The target is a lysozyme from Chitinibacteraceae, a member of an enzyme class known for cleaving bacterial cell walls.

Target sequence: MAKLNAKTIAATVATLSLAATMLVKPFEGKRNVTYLDPIGIPTACYGHTGPTVRVGQVNTDAQCNALLEVDLASALADVDRCTPNLATSPRAAFTSLAFNIGGAKYCASSLAKKANAGDLRGACAELSRWVYAAGKPLNGLIKRRAAERAICEQDMHRRSG

Starting design, a 63-residue minibinder: MTQIAAKKGGRYEYFALDDDLNLRQISKKEFDDLVKEYGEEPAIFENYREFRLAMIYVSHLKQ

Backbone model:
Amino acid sequence: MAKLNAKTIAATVATLSLAATMLVKPFEGKRNVTYLDPIGIPTACYGHTGPTVRVGQVNTDAQCNALLEVDLASALADVDRCTPNLATSPRAAFTSLAFNIGGAKYCASSLAKKANAGDLRGACAELSRWVYAAGKPLNGLIKRRAAERAICEQDMHRRSG
Amino acid sequence: MTQIAAKKGGRYEYFALDDDLNLRQISKKEFDDLVKEYGEEPAIFENYREFRLAMIYVSHLKQ
């Protein structure tokens, strides 16, 4: 069981805010009116799904932001379970990736393996690999992964170690 | 054991989070006693929404 202390708990909100404002919101589409995705799943806001989501529901921007915060909290928990002890910047970047690809794929990734081996710069570099859909690289994913990598590395130049 | 205080509507509510990540609400007296006993800084949330968000994270961390 991961050790959770007051410092980590207090830092959680900062990590979620960084991931939401700098990474997820700029790259995820937002739909205030709940719709069916291509495979028929009722989907709200920034891609939120679940048993309470009904096609045709209208959500305010505030409701969409609240749903995103909850979904990011779930992604962050997956990140911390699989790759404990991350600093805020890589923690936020990897949470953005886990939100996009899912916690199971994140936890099984070579990125997660490198992070757990202490190779954080190598883990940040692994973000660049997650650019494919249906076997083809997408410019939107390339740009998104580059933004995530920039956040991942932003504090590495300021501290040795 | 982690002690937590969260401000709701101008007043603090107090909690203890055990090593198994079970949250229970406690009195201010119990909070003060536990902080003294463990000698660790508690987690303080001046915004109840942020406290709730942190506890949602904790609930997912448990599974």

The site on the target includes an N-terminal loop around Leu4, a largely nonpolar helical stretch from Ala6 to Leu16, and another from Glu69 to Arg81, where nonpolar side chains lie among charged ones. The binder meets it with several strands and its second helix. All structures and outcomes here are computed predictions, with no experimental check.

Every substitution is in the binder. Each mutant is compared with the reference, the best design so far, which is initially the starting design.

## Mutant 1: position 57

Problem: Tyr57, in the binder's second helix, packs against the target's Thr12, Leu76, Ala77 and Asp80, and hydrogen-bonds to Asp80. What does Tyr57 to Phe do?

Solution: It is predicted to diminish binding and is not kept. The ring retains its other partners but loses Asp80, and the binder's His60 loses its backbone hydrogen bond to the target's Arg81. The hydroxyl probably helps anchor this end of the helix.

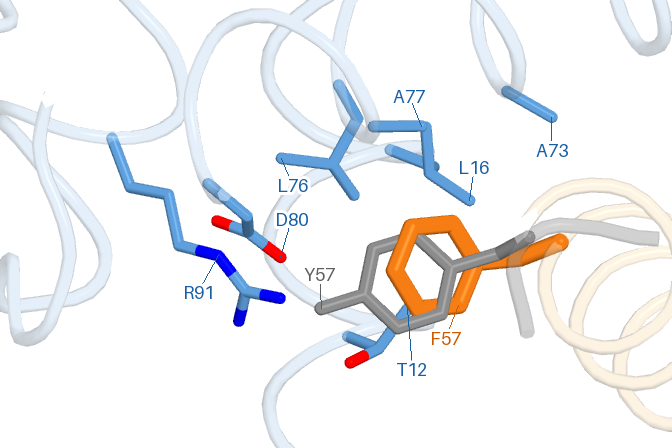
Tyr57 to Phe, with the old side chain gray, the new one orange, and target residues, including Thr12, Leu76 and Asp80, blue. The close-ups each come from a single predicted structure, whose polar contacts are dashed; the text counts only contacts that most of the models share.

## Mutant 2: position 60

Problem: One turn along, His60 touches the target's Ala73 and Ser74, while its backbone hydrogen-bonds to Arg81. How does His60 to Phe fare?

Solution: The mutant comes out far ahead in the prediction and becomes the reference. Phe60 preserves those contacts and also reaches the target's Val70. A larger, less polar ring plausibly covers this mostly nonpolar patch better.

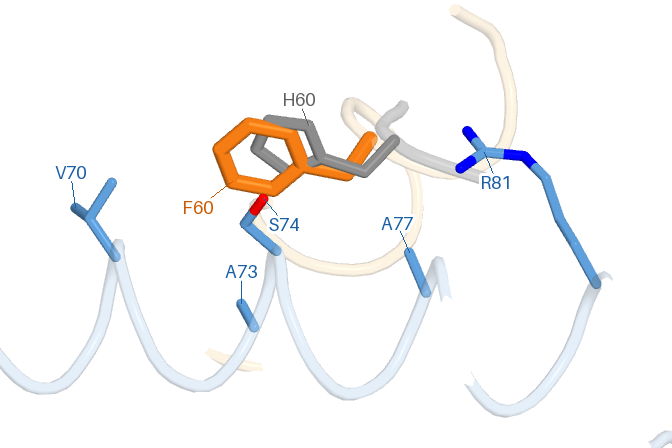
His60 to Phe beside the target's Val70, Ala73, Ser74 and Arg81.

## Mutant 3: positions 50 and 53

Problem: In the same helix, Glu50 lies against the target's Val13, and Leu53 against Leu16 and Glu69. What follows from Glu50 to Leu with Leu53 to Met?

Solution: The pair is predicted to be tolerated, without gain, so the reference stands. Both positions keep their partners, and the binder's Tyr57 adds a hydrogen bond to the target's Arg91. The carbon portion of glutamate may already cover Val13 adequately.

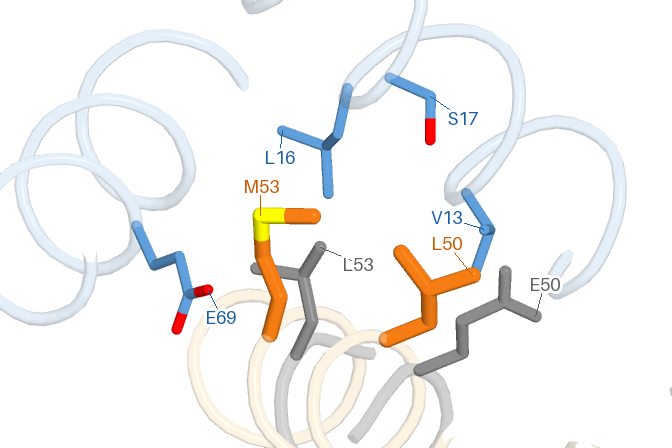
Glu50 to Leu and Leu53 to Met near the target's Val13, Leu16 and Glu69.

## Mutant 4: position 56

Problem: Ile56 rests on the target's Val70 and Ala73. Does moving the side chain's branch point, Ile56 to Leu, matter?

Solution: Predicted binding is about the same, and Ile56 stays. Leucine touches the same residues, suggesting that either shape supplies the nonpolar bulk needed.

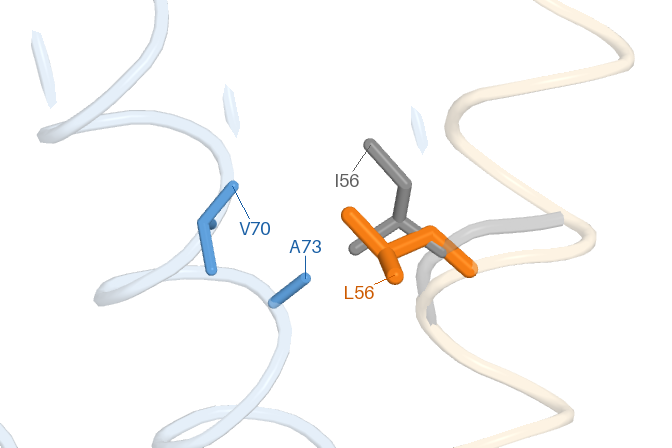
Ile56 to Leu against the target's Val70 and Ala73.

## Mutant 5: position 17

Problem: Leu17, on the binder's second strand, contacts the target's Leu4. What happens with Leu17 to Tyr?

Solution: The mutant is predicted to bind much worse and is dropped. Tyr17 still touches Leu4, and the binder's Val58 joins it, so the contacts do not explain the loss.

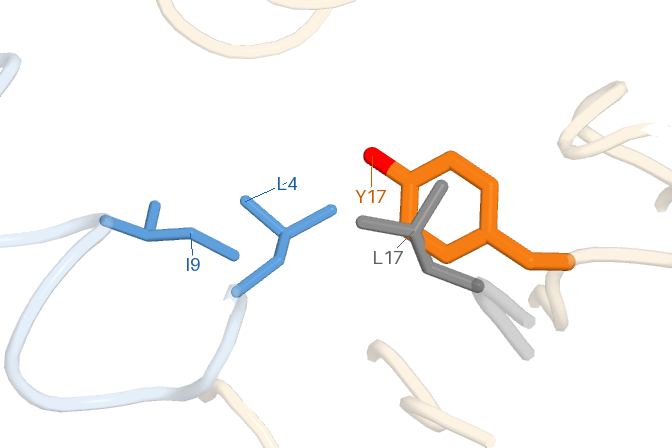
Leu17 to Tyr near the target's Leu4 and Ile9.

## Mutant 6: position 57

Problem: Tyr57 spans the target's Thr12, Leu76 and Ala77 and hydrogen-bonds to the acidic Asp80. What about a positive charge here, Tyr57 to Lys?

Solution: This is predicted to be severely damaging, so tyrosine remains. No reliable binding arrangement emerges. Lysine could in principle pair with Asp80, but its thin, flexible chain probably cannot replace the ring's packing.

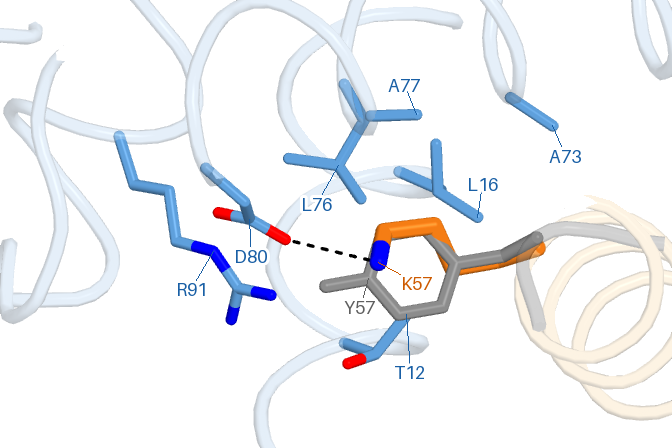
Tyr57 to Lys amid the target's Thr12, Leu76, Ala77 and Asp80.

## Mutant 7: positions 17 and 57

Problem: Leu17 touches the target's Leu4, and Tyr57 sits on Thr12, Leu76, Ala77 and Asp80. How do Leu17 to Glu and Tyr57 to Phe fare together?

Solution: The mutant is far less likely to bind, by the model, and is discarded. Its position on the target is uncertain. Removing the hydroxyl was unfavorable earlier, and a charge beside the target's Leu4 may add to the cost.

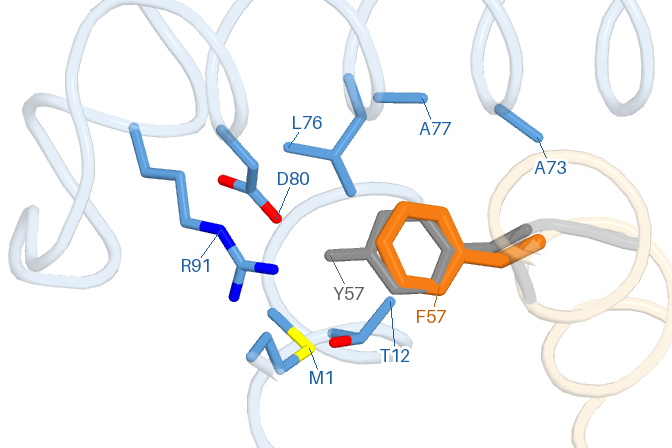
Tyr57 to Phe near the target's Thr12, Leu76 and Asp80.

## Mutant 8: positions 1 and 43

Problem: The binder's Met1 grazes the target's Lys3, and Ala43, on the fourth strand, meets the target's Ala6. What comes of Met1 to Trp with Ala43 to Tyr?

Solution: The pair falls far behind in the prediction and is not kept. Trp1 finds no stable partner, while Tyr43 touches the target's Ala6, Ile9 and Ala10. That wider contact does not account for the decline, and neither substitution can be singled out.

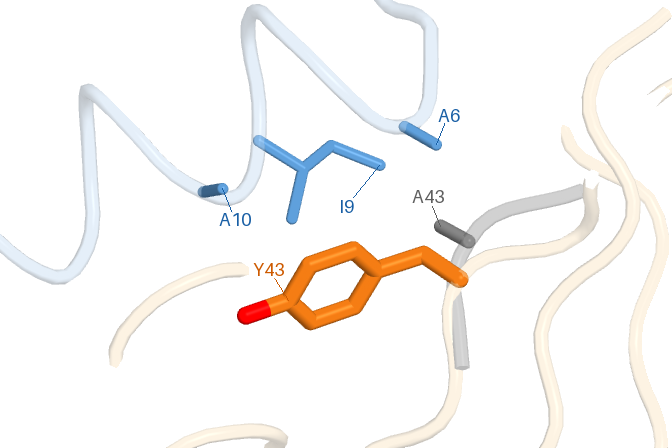
Ala43 to Tyr beside the target's Ala6, Ile9 and Ala10.

## Mutant 9: positions 54 and 60

Problem: Ala54, in the second helix, only brushes the target's Ile9 and Val13. Phe60 covers Val70, Ala73 and Ser74. What do Ala54 to Lys and Phe60 to Ile do?

Solution: They are predicted to diminish binding sharply, and the reference holds. The model cannot place the binder reliably. A charge facing nonpolar residues and the loss of a ring could both contribute.

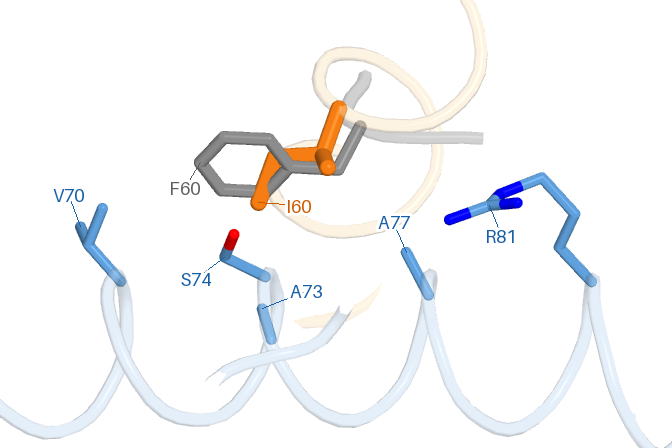
Phe60 to Ile near the target's Val70, Ala73 and Ser74.

## Mutant 10: position 60

Problem: Phe60 lies across the target's Val70, Ala73 and Ser74, with its backbone bonded to Arg81. What is the effect of Phe60 to Leu alone?

Solution: The mutant is predicted to bind far worse, so phenylalanine stays. Leu60 keeps Ala73 and Ser74 but loses both Val70 and the hydrogen bond. Being nonpolar seems insufficient here without the ring's reach and shape.

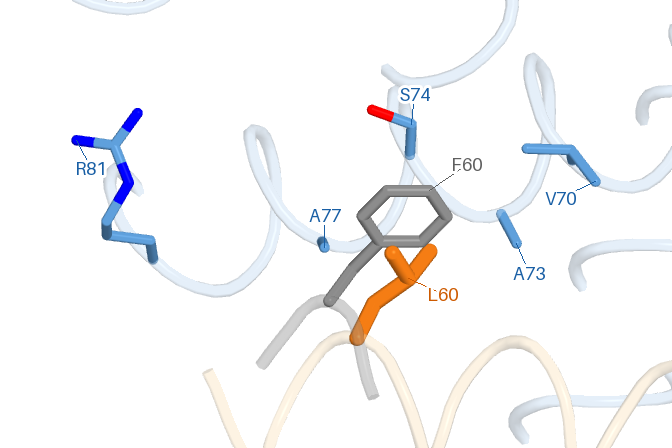
Phe60 to Leu beside the target's Val70, Ala73, Ser74 and Arg81.

## Mutant 11: positions 60 and 63

Problem: Phe60 covers the target's Val70, Ala73 and Ser74, while the binder's terminal Gln63 hardly reaches the target's Arg81. What about Phe60 to Ile with Gln63 to Trp?

Solution: The combination is predicted to be damaging and is set aside. Like leucine, Ile60 loses Val70 and the bond to Arg81, which may explain the result. Trp63 makes no lasting contact, and the binder's Tyr57 no longer packs against the target's Asp80.

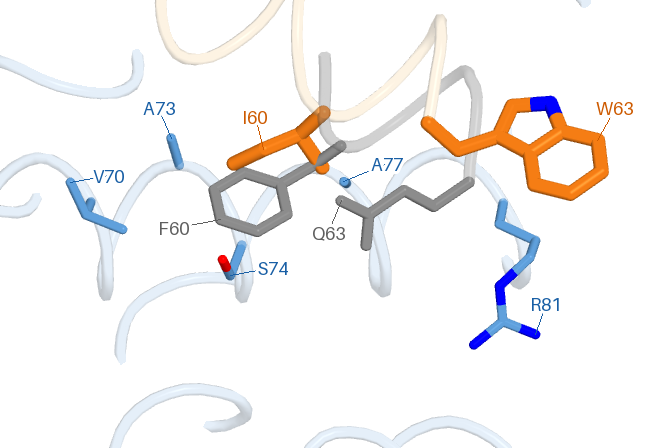
Phe60 to Ile and Gln63 to Trp, with the target's Val70, Ser74 and Arg81.

## Mutant 12: positions 2 and 54

Problem: Thr2, on the binder's first strand, hydrogen-bonds to the backbone of the target's Leu4 and touches Asn5. Ala54 skims the target's Ile9 and Val13. How do Thr2 to Val and Ala54 to Leu fare?

Solution: Together they are predicted to boost binding, and this mutant becomes the reference. Val2 gives up the hydrogen bond but keeps Asn5. Val2, Leu54 and the binder's Ala43 now all pack against the target's Ile9. Enclosing that nonpolar side chain is a likely reason, though the credit cannot be divided between the substitutions.

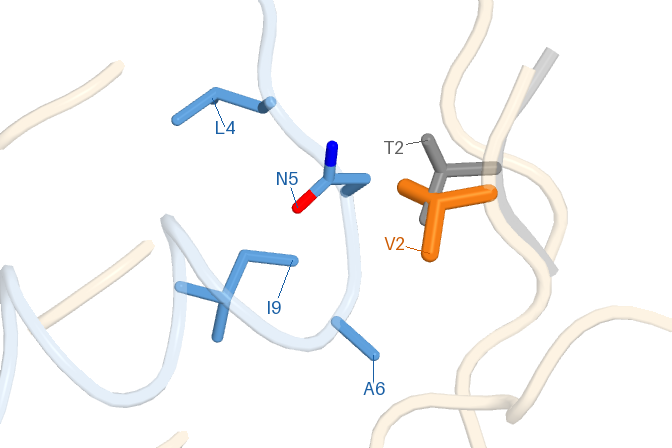
Thr2 to Val near the target's Leu4, Asn5 and Ile9.

## Mutant 13: position 53

Problem: Leu53 contacts the target's Leu16 and Glu69. What does Leu53 to Met do by itself?

Solution: It is predicted to be neutral, and leucine is retained. Methionine reaches the same partners, so a flexible nonpolar chain of similar size appears to serve equally well.

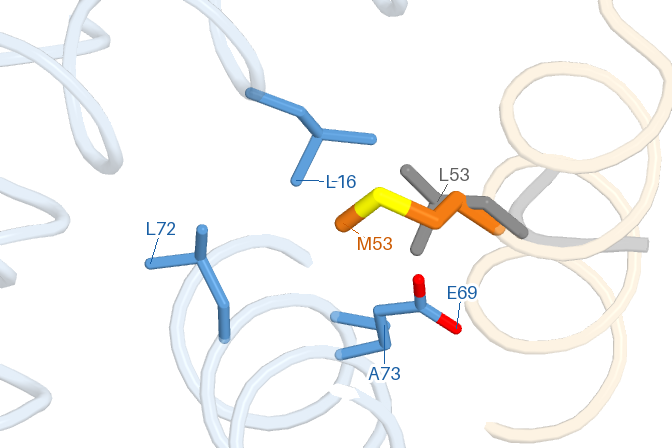
Leu53 to Met beside the target's Leu16 and Glu69.

## Mutant 14: position 46

Problem: Glu46 sits in a binder loop without a consistent target partner. Does reversing its charge, Glu46 to Lys, matter?

Solution: The mutant comes out level in the prediction, leaving the reference unchanged. Lys46 also stays clear of the target, which probably makes its charge unimportant.

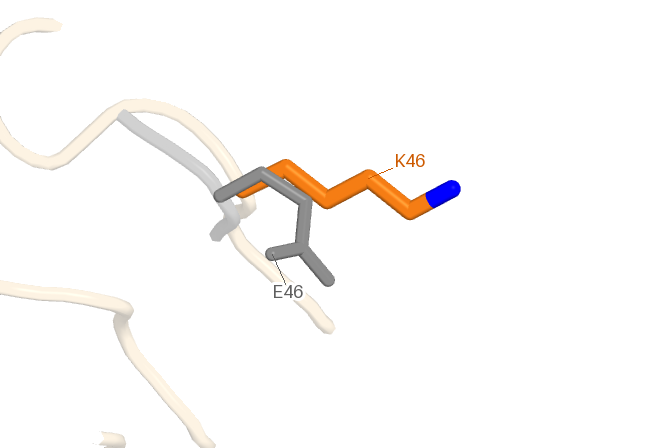
Glu46 to Lys, with no target residue close enough to be drawn.

## Mutant 15: positions 17 and 54

Problem: Leu17 touches the target's Leu4, and Leu54 touches Ile9. What follows from Leu17 to Val with Leu54 to Pro?

Solution: The mutant is much less likely to bind, by the model, and is dropped. Val17 keeps Leu4, and Pro54 touches Ile9 and Val13, but the binder's Ala43, Arg49 and Glu50 lose packing against the target. Proline may distort the helix, although the valine could also contribute.

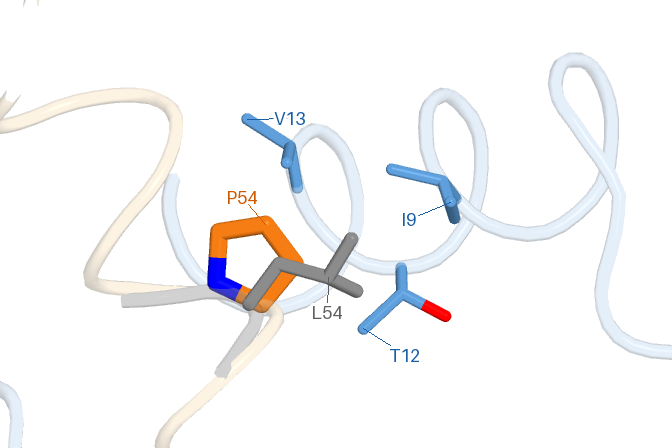
Leu54 to Pro near the target's Ile9, Thr12 and Val13.

## Mutant 16: positions 21 and 42

Problem: Leu21, on the third strand, meets the target's Leu4, and Pro42, in a loop, grazes Ala6. What do Leu21 to Phe and Pro42 to Leu do?

Solution: They are predicted to be very damaging and are not kept. Both positions keep their partners, but the binder's Leu17 leaves the target's Leu4, Ala43 leaves Ala6, and Arg49 comes near the target's like-charged Lys25. A bulkier ring or a looser loop may shift the binder's seating.

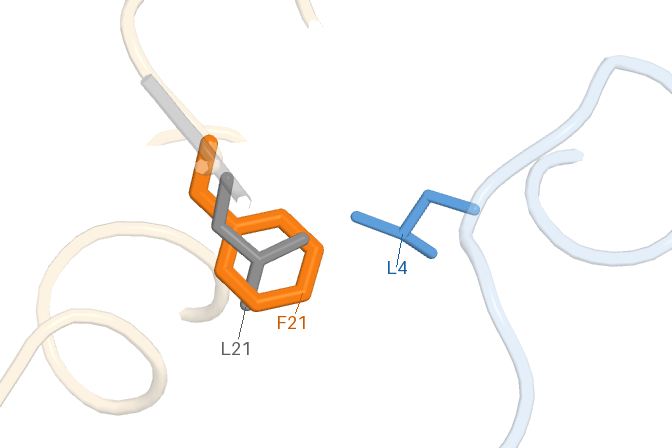
Leu21 to Phe against the target's Leu4.

## Mutant 17: positions 17 and 49

Problem: Leu17 contacts the target's Leu4, while Arg49, in the second helix, packs against the target's Glu69 and forms a salt bridge with it. How do Leu17 to Glu and Arg49 to Trp fare?

Solution: The mutant is predicted to bind worse, so the reference stands. Glu17 still touches Leu4, but Trp49 only brushes Glu69. Either the missing salt bridge or the charge beside a nonpolar residue could be responsible.

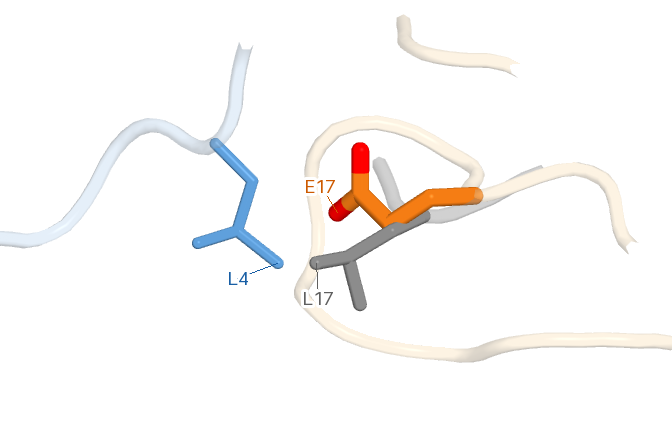
Leu17 to Glu beside the target's Leu4.

## Mutant 18: positions 49 and 60

Problem: Arg49 pairs with the target's Glu69, and Phe60 covers Val70, Ala73 and Ser74. What happens with Arg49 to Lys and Phe60 to Trp, each chemically similar to the original?

Solution: The mutant comes out far behind in the prediction and is discarded. Lys49 touches Glu69 without a salt bridge. Trp60 keeps Ser74 and the backbone bond to the target's Arg81, but loses Val70 and Ala73. Both positions may need a particular geometry, though their effects are not separated.

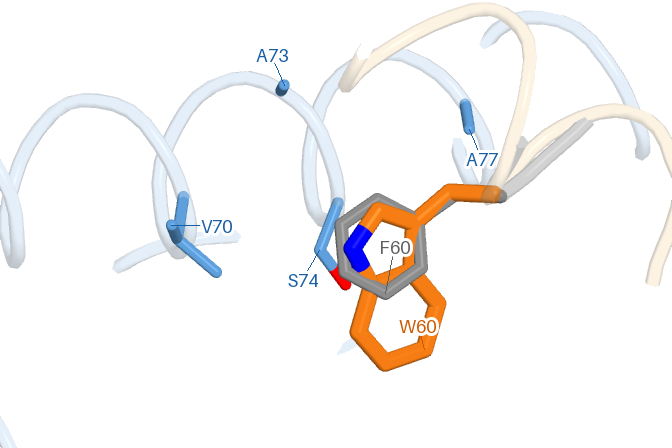
Phe60 to Trp near the target's Val70, Ala73 and Ser74.

## Mutant 19: positions 49 and 61

Problem: Arg49 makes its salt bridge to the target's Glu69, and Leu61, late in the same helix, rests on Ala77. What about Arg49 to Pro with Leu61 to His?

Solution: The pair is predicted to diminish binding and is not adopted. Pro49 scarcely reaches Glu69, while His61 touches the target's Met1 and Ala77. The binder's Leu17 and Leu21 both leave the target's Leu4, and Phe60 loses its bond to Arg81, suggesting a shift across the interface.

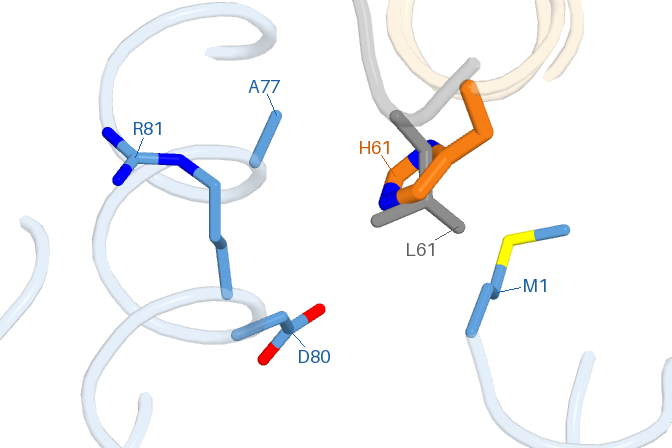
Leu61 to His near the target's Met1, Ala77 and Arg81.

## The final design

The best design is mutant 12, carrying Thr2 to Val, Ala54 to Leu and His60 to Phe. It is predicted to bind far better than the starting design, and its interface is modelled with confidence.

Final sequence: MVQIAAKKGGRYEYFALDDDLNLRQISKKEFDDLVKEYGEEPAIFENYREFRLLMIYVSFLKQ

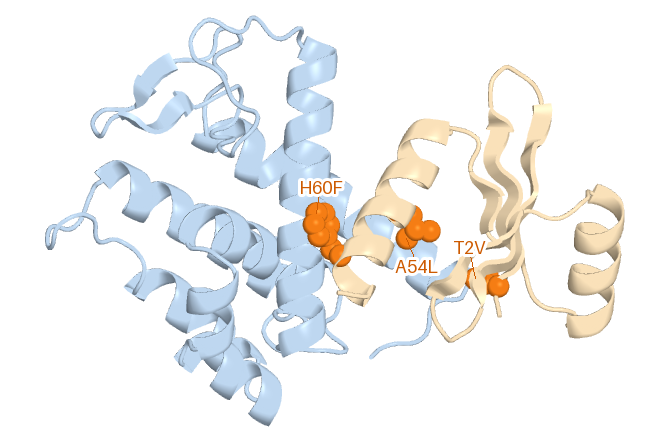
The final complex, with the target pale blue, the binder pale orange, and side chains that differ from the start as orange spheres.

## What this target wants

The predictions favor two aromatic anchors on the binder's second helix. Position 57 suits tyrosine, with its ring on the target's Thr12, Leu76 and Ala77 and its hydroxyl at Asp80. Position 60 suits phenylalanine, the only residue tried there that reaches the target's Val70.

They also favor nonpolar side chains around the target's N-terminal region: the binder's Val2, Ala43, Phe45 and Leu54 surround Ile9, while Leu17 and Leu21 meet Leu4. Binder positions 53 and 56 accept similar medium-sized nonpolar residues, and position 46 accepts either charge. Arg49 seems worth keeping opposite the target's Glu69, although it was only ever replaced alongside another substitution.

The predictions argue against phenylalanine or lysine at binder position 57, leucine at 60 and tyrosine at 17. On the weaker evidence of paired substitutions, they also discourage isoleucine or tryptophan at 60, proline in the second helix, and new charges facing the target's Leu4 or Ile9.